# Fitting a minibinder to an exposed strand edge of a META domain

An exposed strand edge poses a double chemical problem. Its backbone needs hydrogen-bond partners in the proper register, while the side chains around it need a surface of matching shape and polarity. On this target, a META domain-containing protein from Actinomycetota, those side chains included methionine, leucine and tyrosine, bordered by charged residues. Every structure and binding effect described here was computed rather than measured.

Target sequence: MTDDLQGSWTITELLPDRTHPQTAEITFDEGRLHFYAGCNRAMGSYTFDGATLVAGPVAMTLMYCPDMSAEEHLVRALAEPLDITIDDGSLTATGPAGGFTARRAPTPA

Starting minibinder, 86 residues: KKKKKKKYKYTVAVIYRDIDDPDYDEEYIVVAAVNSKKDLKRAIKVFKKLKKGEISKRELAKELSPNPGIVVAYGKDPEYYGELLN

Structure prediction before any mutation:
């Protein structure tokens, strides 16, 4: 582990299927996470020991959208421990219920 | 930590059990924030259907979600509802 998990990440692929979500972001902020994948906003807690991410139960807004597959994937993936690898602004998360890849997002101006 | 500014005039909440939860003792809280008494009355009717098991969470979202004067959130941890409902 060479980089800090802290901060915002743009999700580039959902694993293992390697689908490319049109809009998906996840942010880690000192034990709190939030994510958005095109429909609902989600928030929860997490712990990270430098290798493994464990998230608590998430709370979400409850809107209906025609395509909610990306957020459903992220909920499933985050419900199990995720092994995290960070290398120079690239993040890979893998776990028994799926995972994702991401790139560090720029801070808004 | 920071106090969030309220965007809606009314809230309504119900506690319900997810019939797919194997423990059955676990309760979820669904909350709606609304701008008018008309929308409050609509949310109450739909929340009653959810509590009675007549509709699912997804069906509730379909009934209420298109209305910009209504925001709904759910979960087990109320800590996040203030941020989610803004």
């Amino acid at each position: 582990m060479t980089d800090d998990l802290q901060g915002s990440w743009t999700i580039t692929e959902l694993l293992p299927d390697r689908t490319h979500p049109q809009t998906a972001e996840i942010t880690f902020d000192e034990g709190r996470l939030h994510f958005y994948a095109g429909c609902n906003r989600a928030m929860g807690s997490y712990t990270f020991d430098g290798a493994t991410l464990v998230a608590g139960p998430v709370a979400m807004t409850l809107m209906y959208c025609p395509d909610m597959s990306a957020e459903e994937h992220l909920v499933r993936a985050l419900a199990e421990p995720l092994d995290i690898t960070i290398d120079d602004g690239s993040l890979t998360a893998t776990g028994p219920a799926g995972g994702f890849t991401a790139r560090r997002a720029p801070t808004p101006a | 930590k920071k106090k969030k500014k309220k965007k809606y005039k009314y809230t309504v909440a119900v506690i319900y059990r997810d019939i797919d939860d194997p423990d059955y003792d676990e309760e979820y809280i669904v909350v709606a924030a609304v701008n008018s008494k008309k929308d409050l009355k609509r949310a109450i009717k739909v929340f009653k259907k959810l509590k009675k098991g007549e509709i699912s969470k997804r069906e509730l979202a379909k009934e209420l979600s298109p209305n910009p004067g209504i925001v709904v959130a759910y979960g087990k941890d109320p800590e996040y509802y203030g941020e989610l409902l803004n």

At the start, V72 and Y74 in binder strand 3 paired with the backbone of target L62 and M60. Binder helix 2 lay against the target loop from L62 to Y64, and helix 3 covered the area around target M43 and A59. Salt bridges joined binder R58 to target E72, and binder E79 and E83 to target R32.

A script chose the mutations. Each candidate was built on, and compared with, the best design so far, called the reference.

## The binder's periphery, strand 3 and helix 3

The first candidate, K5R/K6R, was predicted to boost binding and became the reference. Both positions lay in a loop near the binder's amino terminus, and neither held a steady contact with the target before or after. The contacts did not explain the gain, and neither mutation was tested alone.

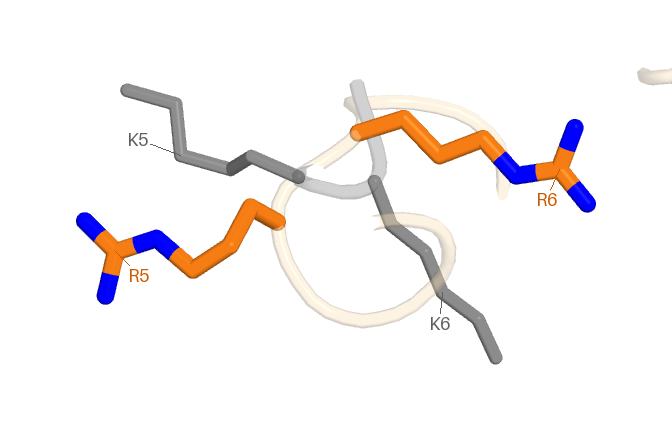
K5R/K6R, with old side chains in gray and new ones in orange; target residues, blue in other close-ups, are too distant to appear. Only one of the repeated predictions is pictured each time, with dashes for its possible hydrogen bonds; some don't hold up in repeat predictions, and the text doesn't count them.

V72L, in strand 3, was disfavored by the calculation. Leucine kept the backbone pairing and packing with target L62, but binder A61 lost contact with target M63, and binder S65 lost its hydrogen bond to the backbone of target Y64. The longer side chain may have nudged the neighboring helix out of place.

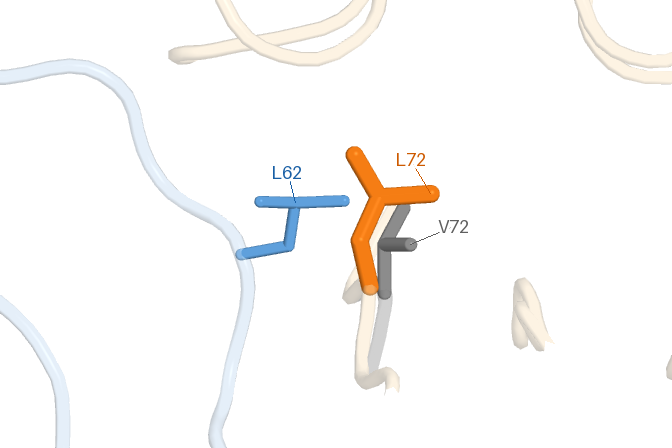
V72L beside target L62.

For Y80Q in helix 3, the predicted effect was negative. Tyrosine had rested against target R32, M43 and G44 and hydrogen-bonded to the backbone of S45. Glutamine touched only target A59, and binder L84 also lost target T61. A flexible amide was apparently a poor substitute for a broad ring.

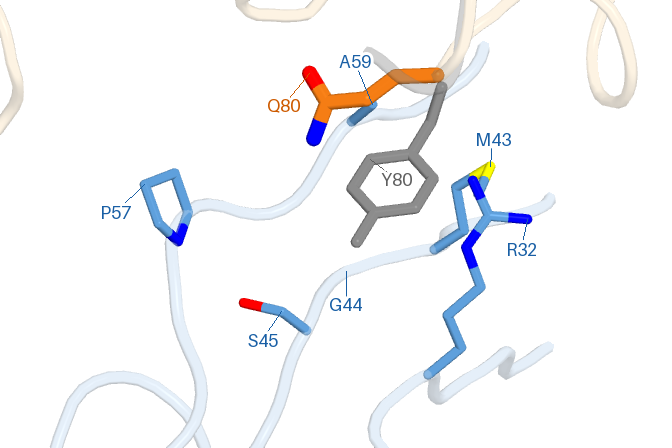
Y80Q with target R32, M43, G44, S45, P57 and A59.

K51E, in helix 1, was predicted to diminish binding sharply. Neither residue engaged the target steadily, so the contacts offered no explanation. Reversing the charge might have disturbed the binder's own electrostatics.

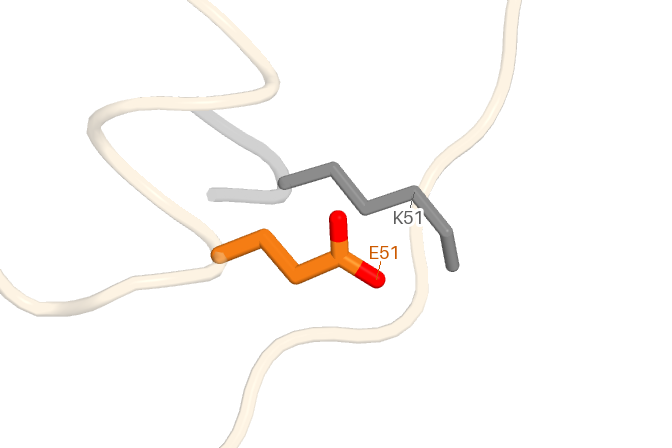
K51E, with no target residue near enough to draw.

The T11V candidate was expected to be a weaker binder. This strand 1 mutation exchanged a hydroxyl for a methyl group at a position with no lasting target contact in either form, and the cause of the loss remained unclear.

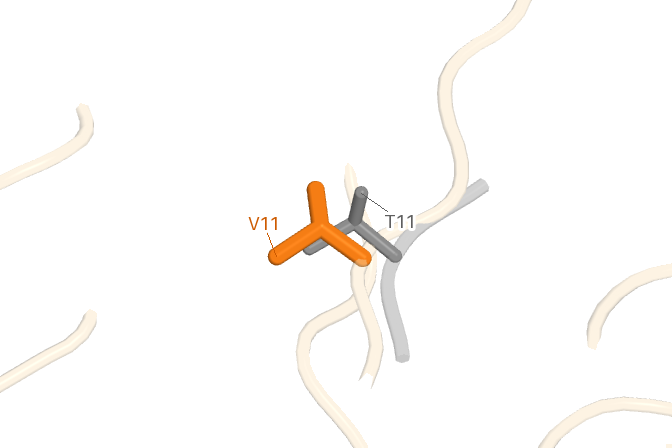
T11V, shown without any nearby target residue.

## Helix 3 and the residues leading into it

L84M was strongly disfavored by the calculation. In helix 3, leucine had nestled among target R41, M43, A59, M60 and T61, with its backbone hydrogen-bonded to R41. With methionine, the binder could not be placed reliably on the target. Both side chains are nonpolar, which suggested that leucine's branched shape mattered as well as its hydrophobicity.

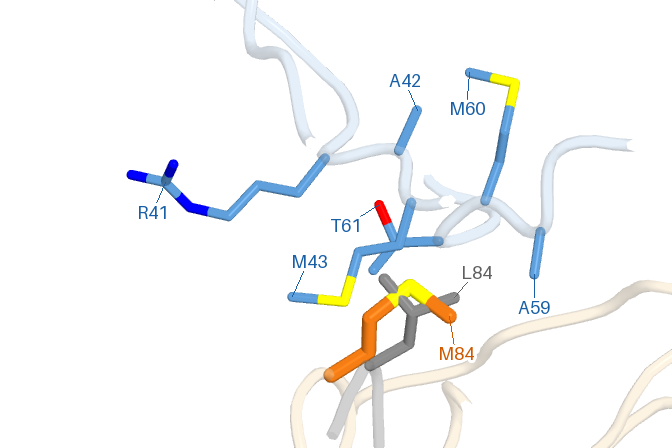
L84M with target R41, A42, M43, A59, M60 and T61.

With G75F in strand 3, the binder was predicted to bind far more weakly. Glycine had only grazed target V58 and A59, and the mutant yielded no trustworthy arrangement of the complex. There may have been no room for a ring, or the backbone may have needed glycine's conformational freedom.

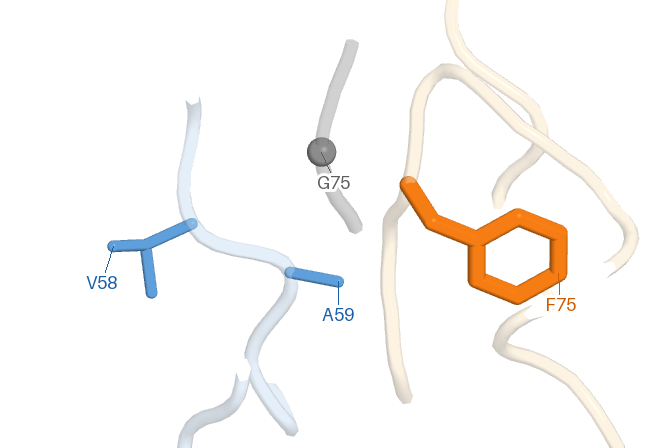
G75F near target V58 and A59.

Y81L, in helix 3, had a positive predicted effect and was carried forward. Tyrosine had leaned on target A59, whereas leucine scarcely reached it, and the neighboring binder Y80 gained a hydrogen bond to target S45. The smaller residue perhaps let that neighbor settle more favorably, at the price of some contact of its own.

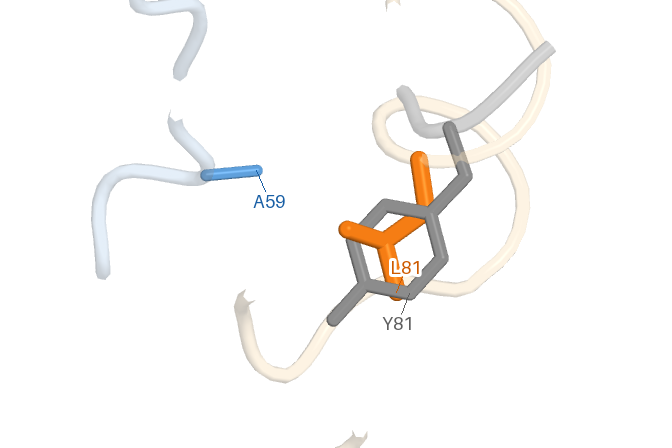
Y81L next to target A59.

The helix 3 pair Y80F/L84F was predicted to diminish binding. F80 still covered target R32, M43 and G44 and touched S45, but without a hydroxyl it made no hydrogen bond there. F84 kept leucine's packing partners and added target A42. Either the missing hydroxyl or the extra bulk at 84 could have been responsible.

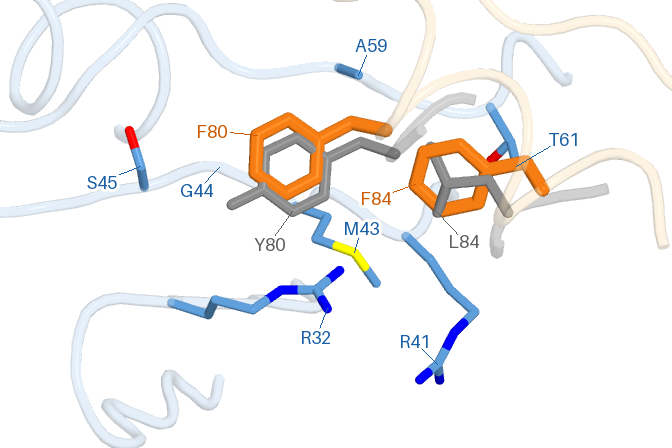
Y80F/L84F with target R32, R41, M43, G44, S45, A59 and T61.

K76V, in the loop after strand 3, was expected to give a weaker binder. Valine lay against target P57 just as lysine had, so the contacts left the result unexplained. The loss of charge or the stiffer branched residue may have mattered.

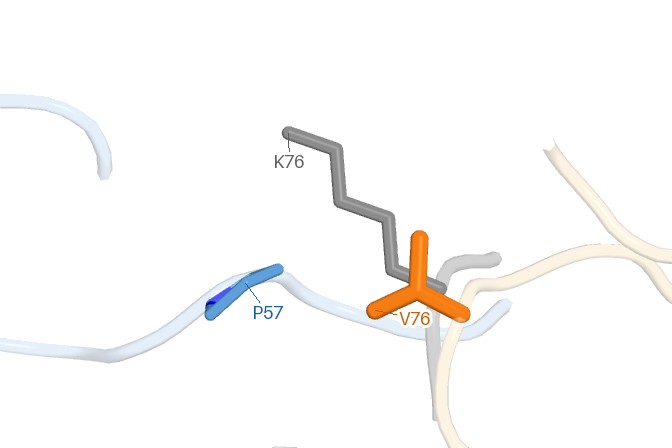
K76V beside target P57.

## Helix 2 and the surrounding fold

L60F/Y80S had a strongly negative predicted effect. In helix 2, L60 had touched target L62, but phenylalanine found no steady partner on the target. In helix 3, serine hydrogen-bonded to target R32 and still met M43, while giving up G44 and S45. Binder L84 picked up target A42. Packing had thinned at both mutated sites, so the loss could not be assigned to one.

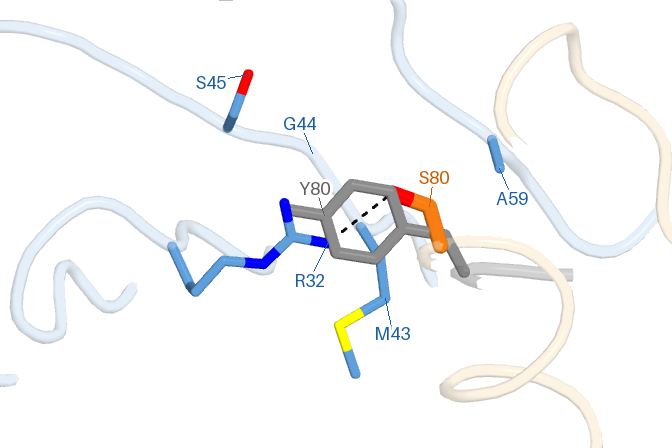
Y80S with target R32, M43, G44, S45 and A59.

The helix 2 candidate A61N was predicted to bind much more weakly. Alanine had fitted against target L62, M63 and Y64. Asparagine hydrogen-bonded to the L62 backbone and touched M63, but target Y64 lost its contacts with binder positions 58, 61, 62 and 65. Binder L84 gained target A42, yet the new interactions seemingly could not repay the disruption around Y64.

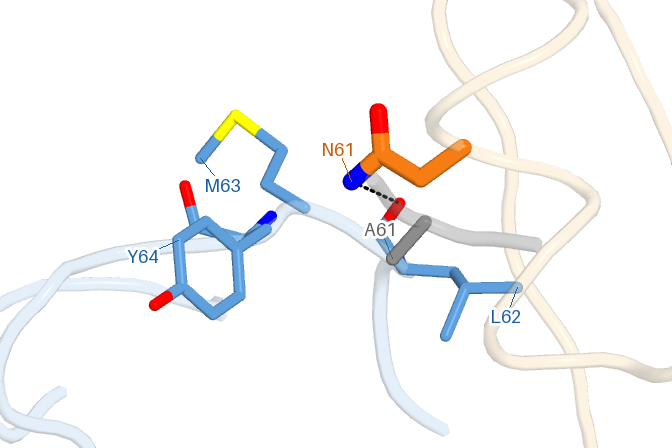
A61N against target L62, M63 and Y64.

The calculation disfavored V72I/Y74R, both in strand 3. The strand pairing slipped by two residues: I72 took over the backbone bond to target M60, binder I70 paired with target L62, and R74 merely brushed target P57 and V58. Binder K57 and K76 lost their packing, and Y80 lost its hydrogen bond to target S45. The shifted register probably suited the rest of the interface less well, though neither mutation was isolated.

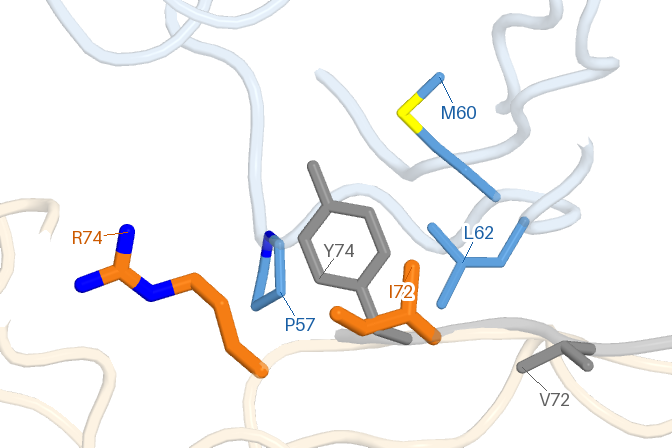
V72I/Y74R with target P57, M60 and L62, the old binder superimposed on the new pose.

A61L/K76R was expected to be a much weaker binder. Leucine retained alanine's partners, target L62, M63 and Y64, and arginine retained target P57. Nearby, however, binder R58 and K62 came away from target Y64, and binder L60 from target L62. Although helix 3 added contacts with target S45 and A42, the pattern suggested that helix 2 had been propped away from the loop.

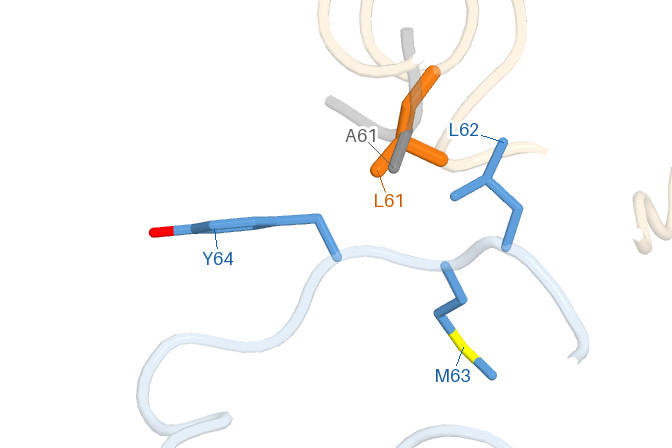
A61L, from the double mutant, with target L62, M63 and Y64.

Back in helix 3, L84D was predicted to diminish binding greatly. No dependable model of the complex emerged. Aspartate would have put a charge where leucine had lain against target M43, A59 and M60, and the cost of stripping away its water probably outweighed any attraction to target R41.

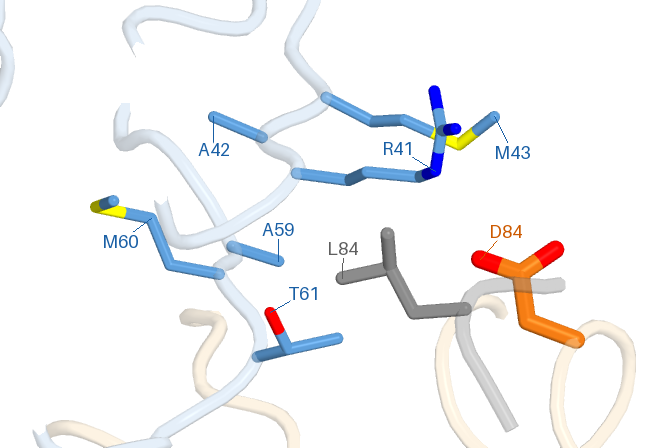
L84D overlaid on the earlier design's pose, with target R41, A42, M43, A59, M60 and T61.

The predicted effect of A61M in helix 2 was negative. Methionine kept target L62 and Y64 and reached M68, but no longer touched M63. Binder R58 lost target Y64, and binder L60 lost target L62. Extra reach appeared to come at the expense of the neighbors' fit.

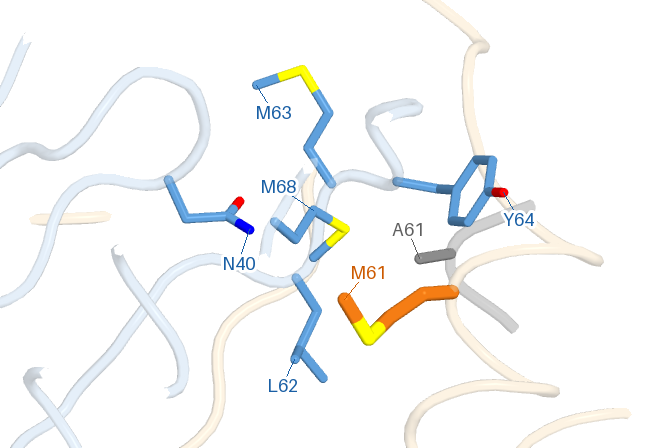
A61M with target N40, L62, M63, Y64 and M68.

A61L alone was heavily disfavored, showing that it did not need K76R to cause a large predicted loss. Leucine again met target L62, M63 and Y64. Binder R58, however, lost both target Y64 and its salt bridge to E72, and binder L60 parted from target L62. New contacts from binder A73 to target T61 and binder L84 to target A42 evidently did not compensate. Methionine's flexibility may explain why it had cost less than branched leucine.

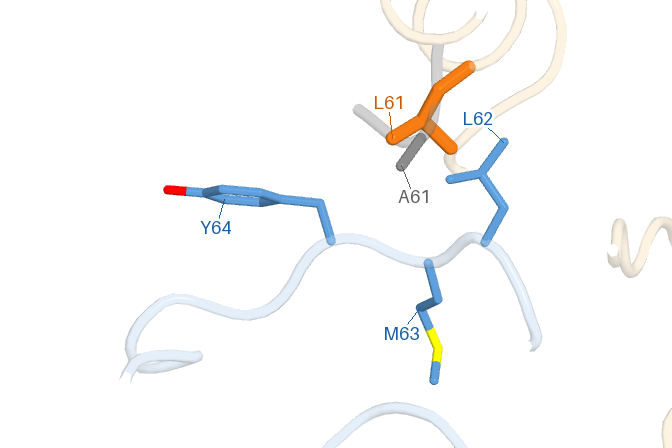
A61L beside target L62, M63 and Y64.

With Y16F in strand 1, the binder was predicted to bind more tightly, and this candidate became the reference. Neither ring had a steady target contact, but the salt bridge from binder E79 to target R32, seen in the starting design, reappeared. Removing the hydroxyl may have acted indirectly through the binder's fold.

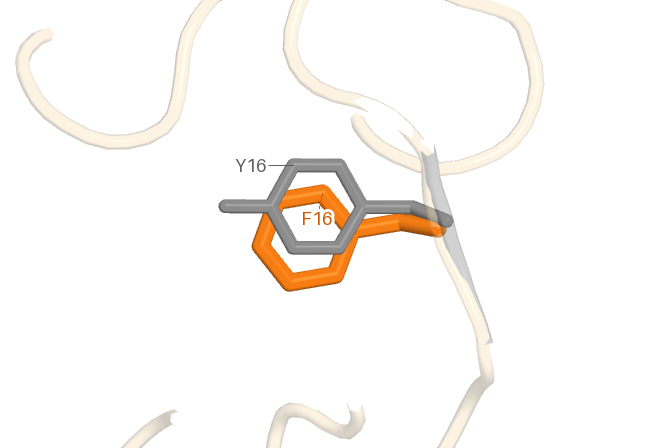
Y16F, with no target residue within drawing range.

A61M, tried on this new reference, was predicted to bind more weakly. This time methionine touched target M63 as well as L62, Y64 and M68, but binder L60 once more lost target L62. As with the other replacements for alanine, a larger residue seemed to spoil the seating of helix 2.

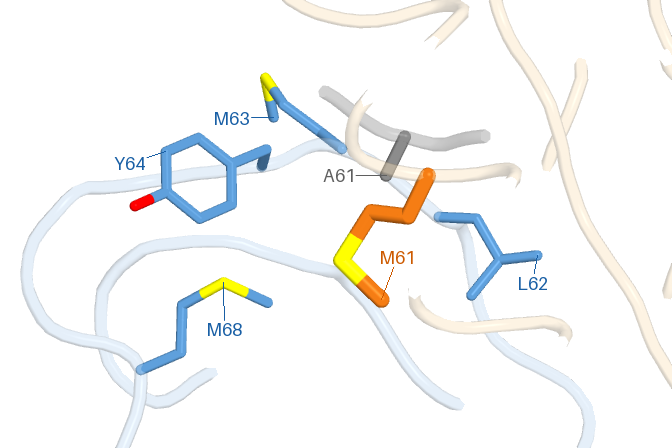
A61M with target L62, M63, Y64 and M68.

## The interface as a whole

The best design carried K5R/K6R/Y16F/Y81L and was predicted to bind far more tightly than the start, with a confidently modelled interface.

Final sequence: KKKKRRKYKYTVAVIFRDIDDPDYDEEYIVVAAVNSKKDLKRAIKVFKKLKKGEISKRELAKELSPNPGIVVAYGKDPEYLGELLN

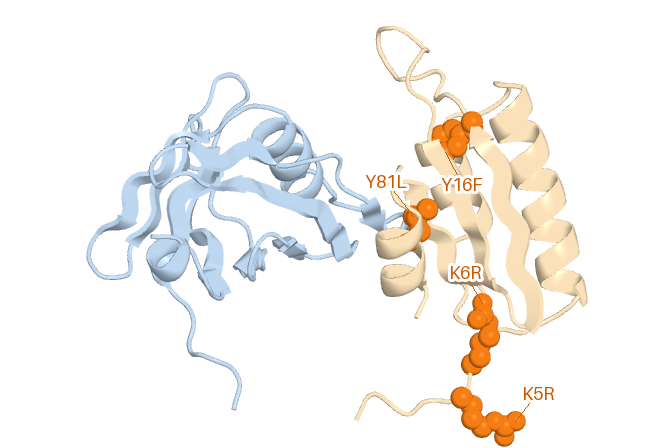
The final complex, with the target in pale blue, the binder in pale orange and the side chains that differ from the start as orange spheres.

The predicted gains all came from positions at the margin of the interface or outside it. Such positions were not automatically safe, however, as K51E and T11V showed.

At the interface itself, the predictions favored keeping strand 3 in register, with binder V72 and Y74 paired to target L62 and M60, followed by glycine at 75 and lysine at 76. In helix 2 they favored a small alanine at 61 against target L62, M63 and Y64, with binder K57, L60, K62 and the nearby S65 holding the same loop. In helix 3 they favored tyrosine at 80, offering both a ring and a hydrogen bond to target S45, and a branched, nonpolar leucine at 84. Salt bridges from binder R58 to target E72, and from binder E79 and E83 to target R32, framed this core, although those residues were never mutated.

The calculations argued against added bulk at 61 or 75, smaller polar residues at 80, a change of shape or charge at 84, and mutations that shifted the strand pairing. A new contact was a poor bargain in these predictions when it cost neighboring residues their own.